# Designing a minibinder for a CBS domain-containing protein

Our target is a CBS domain-containing protein from Calditrichota.

Target sequence: MDSEKLRAPIHSLNPPTPICVNQEEKLKEVIKTMKDHHIGCVCVVDGQNKLQGIFSERDVLTRVVNKKLDTENTPVKEVMTPDPEYLFYDDEIAFALNRMHVGGFRHIPLLDLEGKPRGIISIKDIISYLIKHLKQTN

Starting binder: HEEEIRRMAEEIAEIFMEVIEEFERRSGGGRRSRRERREFNEEQMRYWRRESLRALREAFEEEQ

Modelled complex:
């Protein structure tokens, strides 16, 4: 059983640098940023670059489009997921999987010791990691 | 190709469930009945199989 591959540290996933937006930024601009960078999730930060929340494509569908919000005048902090679960680069991938499972969410930001986002991982990243390692055994 | 994708998705889901069950054991396991635990695990296995299939199909579609 290859579950031991998930005991590796999170940095083994080569997590991408997160795209960050300020919590006061308007939804229209935040959504444009997500489209322009082809990303499914952004980290929402304050003026000191400290993590305040996350905002995902799922949030766009469920909290913005379905609610018909005024995207030009609504700041992202009003619809983001505040105070998200977070981890560090040295935490086990398995721990991230369990947190996503228990909490029912699909992304976890990775913070440094100052609370600033350094990375972000998703269920898809973990699956991709396993796909790569399953192919290596044959 | 579809058979291989389904096989990999099953293997990934089994790996995920093994990890999740290990964390449940470390946290004291709870006091669910054997039937409730089996039903919960079956539901979670279906969930992770579906998620793995989605990811696998996306990975292979770029190589049409």
């Amino acid at each position: 059983m290859d579950s031991e591959k998930l005991r590796a540290p999170i940095h083994s996933l080569n997590p991408p640098t997160p795209i960050c937006v300020n919590q006061e930024e308007k939804l229209k601009e935040v959504i444009k940023t997500m489209k322009d960078h082809h990303i499914g999730c952004v980290c929402v930060v304050d003026g000191q670059n400290k993590l305040q929340g996350i905002f995902s494509e799922r949030d766009v569908l469920t909290r913005v489009v379905n609610k018909k919000l005024d995207t030009e005048n609504t700041p992202v902090k009003e619809v983001m997921t505040p105070d998200p679960e977070y981890l560090f680069y040295d935490d086990e991938i398995a721990f991230a999987l369990n947190r996503m499972h228990v909490g029912g969410f699909r992304h976890i930001p990775l913070l440094d010791l100052e609370g600033k986002p350094r990375g972000i991982i998703s269920i898809k990243d973990i699956i991709s990691y396993l796909i790569k390692h399953l192919k290596q055994t044959n | 190709h579809e058979e291989e994708i389904r096989r990999m998705a099953e293997e990934i889901a089994e790996i995920f469930m093994e990890v999740i069950e290990e964390f449940e054991r470390r946290s004291g396991g709870g006091r669910r009945s054997r039937r409730e635990r089996r039903e919960f695990n079956e539901e979670q296995m279906r969930y992770w199989r579906r998620e793995s299939l989605r990811a696998l199909r996306e990975a292979f579609e770029e190589e049409q």

Every structure and outcome here comes from computer prediction, and none has been measured.

## Round 1: I15L

We begin in the binder's first helix, where Ile15 rests against the target's Asp2, Ser3, Leu6 and Leu130. With leucine in its place, the design is a poorer predicted binder. Leu15 reaches Met1 but lets go of Leu6 and Leu130, and the binder's Glu11 loses the target's Leu134. The two side chains are the same size, so shape probably matters here.

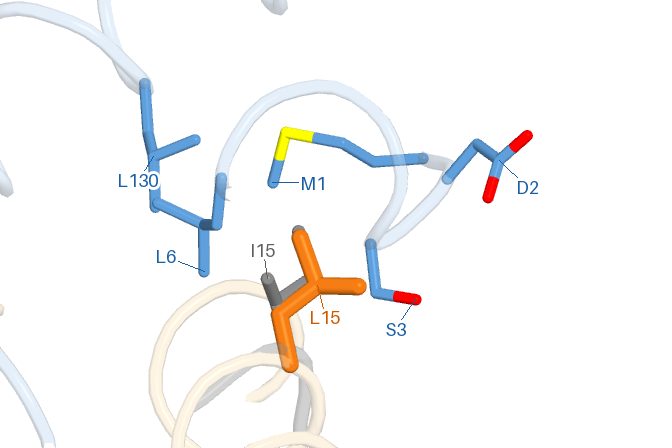
I15L beside target Met1, Asp2, Ser3, Leu6 and Leu130, with the old side chain gray, the new one orange and target residues blue. The close-ups each come from a single predicted structure, whose polar contacts are dashed; only those that persist from model to model count as bonds in the text.

## Round 2: E11I+E58S

The binder's Glu11 lies against target Leu134, while Glu58, in the second helix, forms a salt bridge with target Lys124. Replacing both leaves predicted binding about the same. Ile11 still touches Leu134 and Ser58 hydrogen-bonds to Lys124, which suggests that neither charge is essential. We keep the starting design.

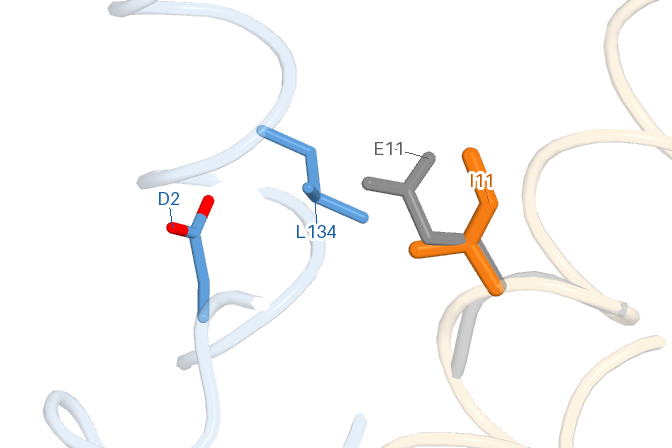
E11I with target Asp2 and Leu134.

## Round 3: F40K

Phe40, in the binder's second helix, only grazes target His101. The lysine variant outperforms the starting design in silico and becomes the best design so far. Lys40 has no stable contact with the target, so contacts don't explain the gain. Perhaps a charged side chain suits an exposed position better than an aromatic ring.

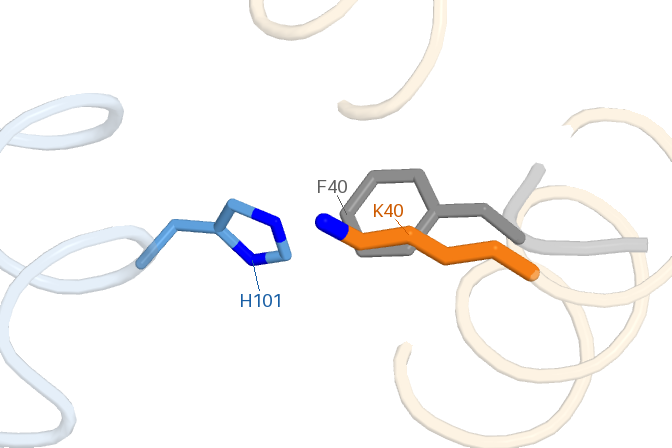
F40K with target His101.

## Round 4: Q44H

One turn along, the binder's Gln44 leans on target His101 and hydrogen-bonds to it. Histidine here performs about equally in silico, and we keep glutamine. His44 preserves both interactions, plausibly because it too can donate and accept hydrogen bonds.

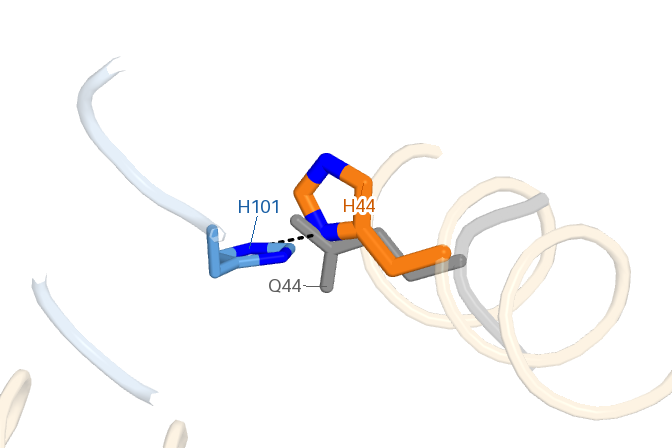
Q44H with target His101.

## Round 5: I20V

Ile20 meets the same target histidine from the binder's first helix. Shorten it to valine, and the design underperforms in silico. Val20 still touches His101, though a hydrogen bond from binder Tyr47 to target Arg106 disappears. The smaller side chain may fill this space less snugly.

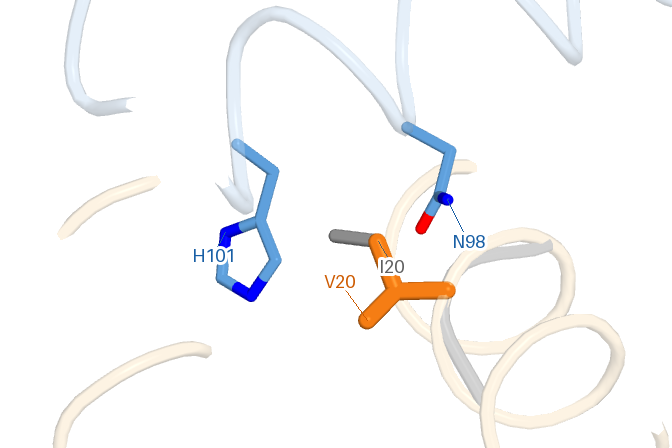
I20V with target Asn98 and His101.

## Round 6: I12V+I15V+A55Q

The binder's Ile12 sits against target Ile127, Leu130 and Leu134, Ile15 against Asp2, Ser3, Leu6 and Leu130, and Ala55 against Ile127. Together, these mutations make little difference to predicted binding and are not kept.

Val12 gives up Leu134, while Val15 retains all its partners and adds Met1. Gln55 reaches Lys124 as well as Ile127, and the binder's Glu58 loses its salt bridge. Valine, unlike leucine, shares isoleucine's branching near the backbone, which may suit position 15, although gains and losses could be cancelling.

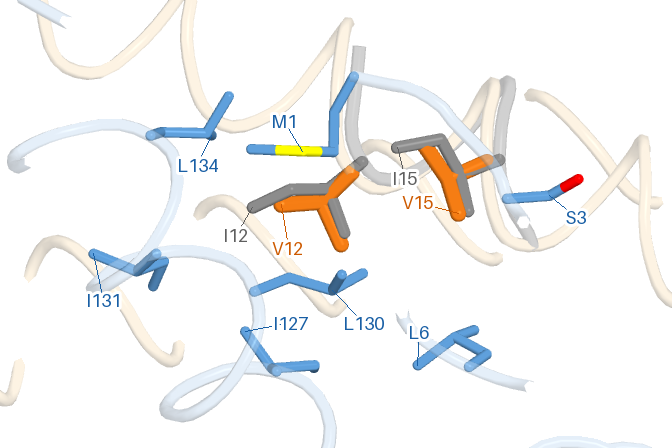
I15V and I12V with target residues including Leu6, Ile127, Leu130 and Leu134.

## Round 7: I20G

Now the binder's Ile20, the neighbor of target His101, becomes glycine. The result is a far poorer predicted binder, with no reliable placement on the target. Glycine removes the side chain and tends to destabilize helices, and either could contribute. Alongside the valine result, this suggests that position 20 needs bulk.

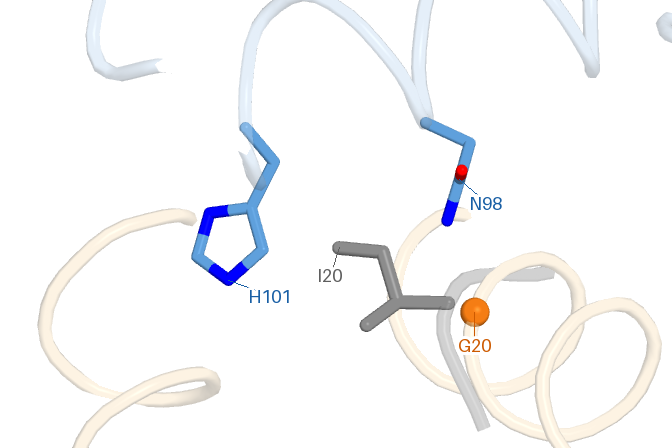
I20G with target Asn98 and His101.

## Round 8: F16L+E18M

The binder's Phe16 nestles among target Leu6, Leu97, Ile126, Ile127 and Leu130. Glu18 touches target Met1 and Ser3, hydrogen-bonding to the serine. This pair of mutations underperforms badly in silico, leaving the binder's position uncertain. Leucine may fit the hydrophobic patch poorly, and methionine cannot readily replace that hydrogen bond, but we can't separate the effects.

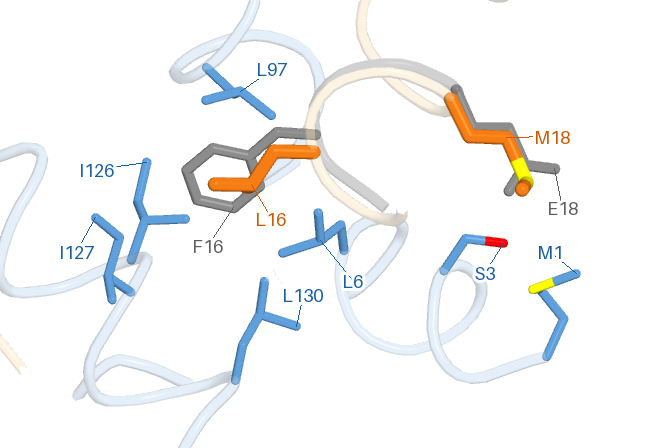
F16L and E18M with target residues including Ser3, Leu6, Leu97 and Ile127.

## Round 9: Q44L+W48D+A55F

In the binder's second helix, Gln44 and Trp48 both touch and hydrogen-bond to target His101. Trp48 also covers Leu97 and Ile123, and Ala55 meets Ile127. The triple mutant is a much poorer predicted binder, and no dependable complex emerges. Putting aspartate against hydrophobic residues is one likely cost. Leucine's inability to hydrogen-bond, or crowding by phenylalanine, could matter too.

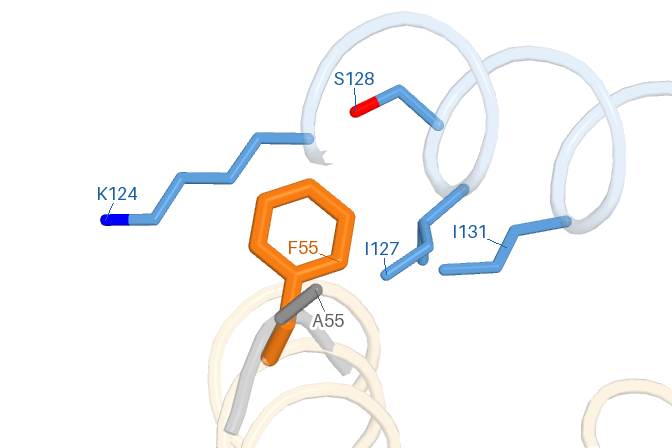
A55F with target Lys124, Ile127, Ser128 and Ile131.

## Round 10: E18P+E58S

Here we change the binder's Glu18, which contacts target Met1 and Ser3, and Glu58, the partner of target Lys124. In silico, the variant underperforms by a wide margin and has no trustworthy binding position. E58S was tolerated alongside E11I, so suspicion falls on proline, which interrupts a helix's backbone hydrogen bonding.

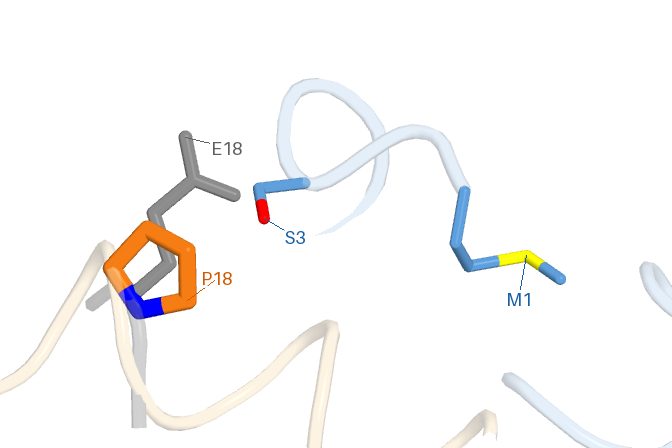
E18P with target Met1 and Ser3.

## Round 11: E11M+I15F+L56M

The binder's Glu11 touches target Leu134 and sits near the similarly charged Asp2. Ile15 lies against Asp2, Ser3, Leu6 and Leu130, and Leu56 against Ile131. Changing all three gives a far poorer predicted binder that cannot be placed with confidence. A phenylalanine ring may be too bulky at position 15, though either methionine could share the blame.

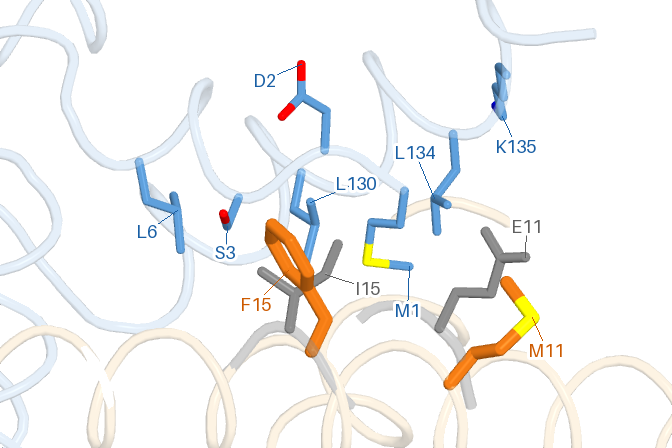
I15F and E11M with target residues including Asp2, Leu6, Leu130 and Leu134.

## Round 12: A55Q

This time the binder's Ala55, next to target Ile127, changes alone. Glutamine is neither a better nor a poorer predicted binder to any clear degree, so alanine stays. Gln55 keeps Ile127 and extends to Lys124. Apparently there is room for a flexible side chain, but the extra contact earns little.

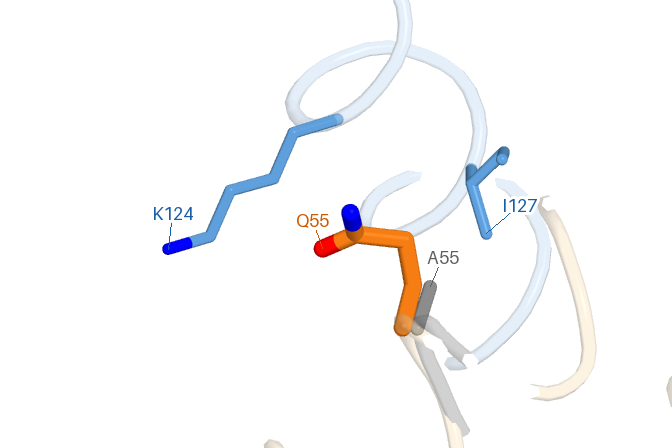
A55Q with target Lys124 and Ile127.

## Round 13: I15H+V19W+Q44S

The binder's Val19 fits against target Leu6, Ala94 and Leu97. It changes along with Ile15, by Asp2, Ser3, Leu6 and Leu130, and Gln44, which hydrogen-bonds to His101. The combination underperforms in silico.

The binder shifts on the target. Trp19 keeps valine's partners, adds Ile93, Ile126, Tyr129 and Leu130, and hydrogen-bonds to the backbone of Lys5 and Leu6. His15 now meets Met1, Leu130 and Leu134, while Ser44 scarcely reaches His101. Accommodating tryptophan may disturb the fit elsewhere, so a residue with more contacts need not mean a better design.

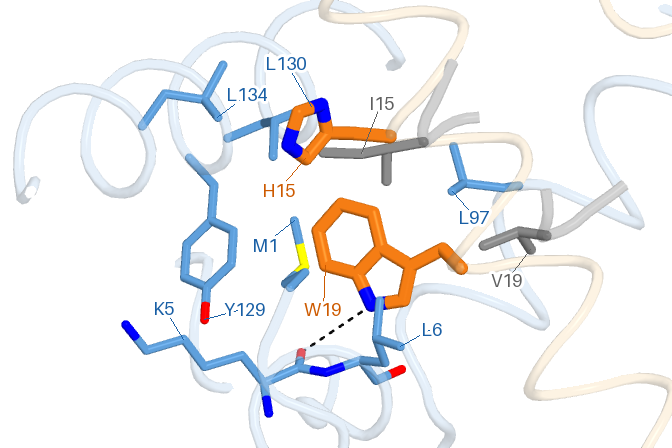
V19W and I15H with target residues including Lys5, Leu6, Leu97 and Tyr129.

## Round 14: E22W+F23V+R26E

Farther along the binder's first helix, Phe23 covers target Ala94, Phe95 and Asn98. Glu22 just brushes target Arg7, and Arg26 brings its own positive charge near that arginine. The variant is a much poorer predicted binder, without a convincing docked arrangement. Reversing the charge at position 26 looks favorable, but losing the Phe23 ring or adding a bulky tryptophan may outweigh it.

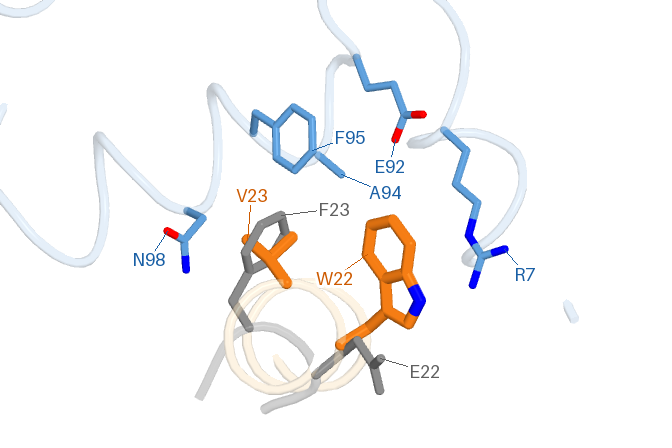
F23V and E22W with target Arg7, Glu92, Ala94, Phe95 and Asn98.

## Round 15: R49Y+A59E

Neither Arg49 nor Ala59, both in the binder's second helix, has a lasting contact with the target. Mutating them yields a better predicted binder, and both changes join F40K in the best design so far. Glu59 hydrogen-bonds to target Ser128, while Tyr49 still makes no consistent contact. The new bond is a plausible reason, though tyrosine could help indirectly.

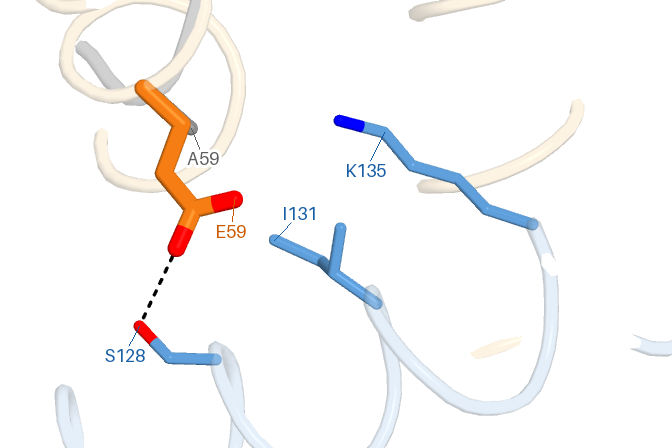
A59E with target Ser128, Ile131 and Lys135.

## Round 16: I12L+I15F+E51D

The binder's Ile12 contacts target Ile127, Leu130 and Leu134, and Ile15 contacts Asp2, Ser3, Leu6 and Leu130. Glu51 forms a salt bridge with target Arg106. With all three replaced, the design underperforms severely in silico and finds no reliable position. Both variants carrying Phe15 have now fared this way, which points to crowding without proving it. Leucine's shape and aspartate's shorter reach may also count.

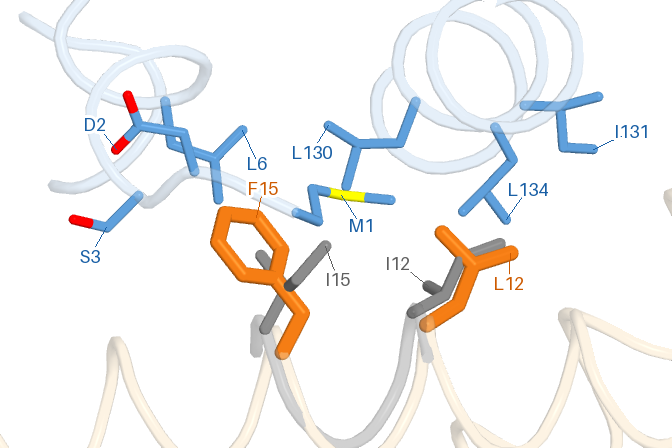
I15F and I12L with target residues including Leu6, Leu130, Ile131 and Leu134.

## Round 17: E11Q+F16H+I20E

Next come the binder's Glu11, near target Asp2 and Leu134; Phe16, amid Leu6, Leu97, Ile126, Ile127 and Leu130; and Ile20, against His101. We get a far poorer predicted binder, with its placement unresolved. Histidine and glutamate bring polar groups into hydrophobic positions, and burying them probably costs more than removing the charge near Asp2 could repay.

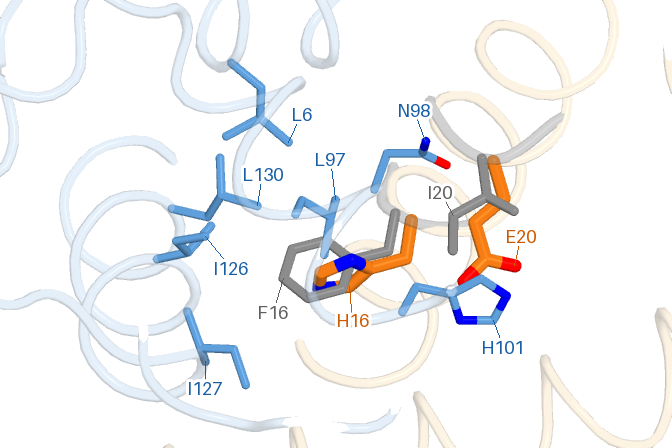
F16H and I20E, overlaid on the earlier design's pose, with target residues including Leu97, Asn98, His101 and Ile127.

## Round 18: M8R+F16M+S52A

The binder's Met8 lies on target Ile131 and Leu134, Phe16 fills the patch formed by Leu6, Leu97, Ile126, Ile127 and Leu130, and Ser52 skims Ile127. This variant outperforms the best design so far in silico, and all three mutations are kept.

Arg8 hydrogen-bonds to the backbone of Ile131. Met16 keeps Leu97, Ile127 and Leu130, trading Leu6 and Ile126 for Ile123, while Ala52 still only skims Ile127. Elsewhere, the binder's Ile20 gains Leu97 and Asn98 and Ile15 gains Leu134, as Ile12 loses Leu134 and Glu18 leaves Ser3. Flexible methionine may let the helix settle differently, and alanine favors helices, but no single mutation can take the credit.

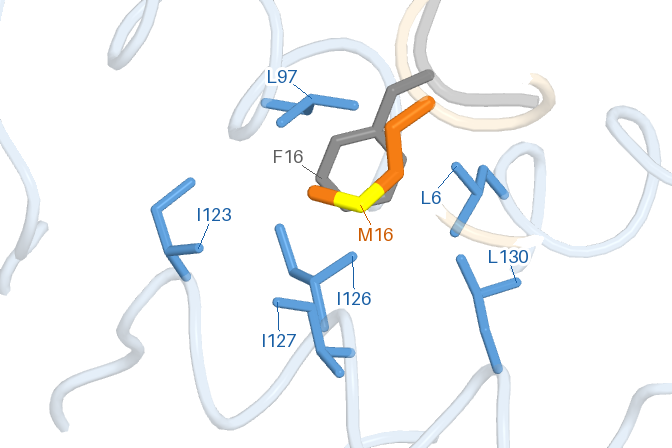
F16M with target Leu6, Leu97, Ile123, Ile126, Ile127 and Leu130.

## The final design: M8R+F16M+F40K+R49Y+S52A+A59E

That last variant is the best overall. It is a far better predicted binder than the starting design, and its interface is modelled with confidence.

Final binder: HEEEIRRRAEEIAEIMMEVIEEFERRSGGGRRSRRERREKNEEQMRYWYREALRALREEFEEEQ

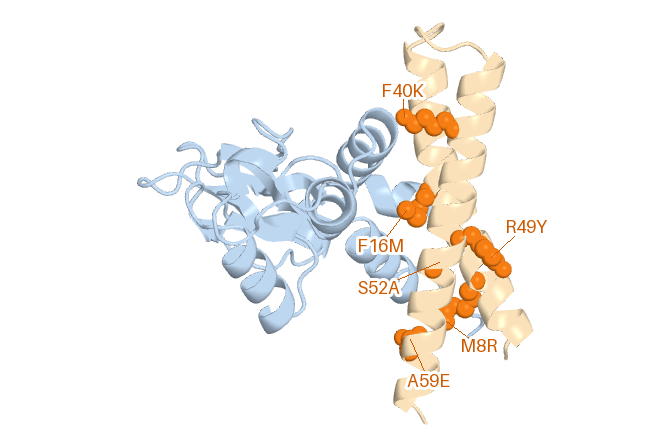
The final complex, with the target pale blue, the binder pale orange and side chains changed from the start as orange spheres.

## What this target wants

The predictions favor a well-fitted hydrophobic face. Binder positions 12, 15, 16, 19 and 48 cover the target surface around Leu6, Leu97, Ile123, Ile127 and Leu130. Position 15 seems to prefer isoleucine or valine, and position 16 methionine or phenylalanine. Ile20 has the clearest support, since shrinking it alone costs predicted binding. Val19, Phe23 and Trp48 look worth keeping, though they were changed only in combinations.

Around that face, the predictions favor polar partners. In the final model, the binder's Asn41 and Gln44 hydrogen-bond to target His101, and histidine also serves at position 44. Binder Lys40 now reaches the backbone of His101 and Val102, and Arg8 that of Ile131. The salt bridge to target Lys124 appears dispensable, and the Glu59 bond to Ser128 does not persist in this model.

The predictions argue against glycine or proline within the first helix, leucine at position 15, large rings at 15 or 19, and polar or charged replacements at 16, 20 or 48. Most of those warnings come from combined mutations, and all await experiment.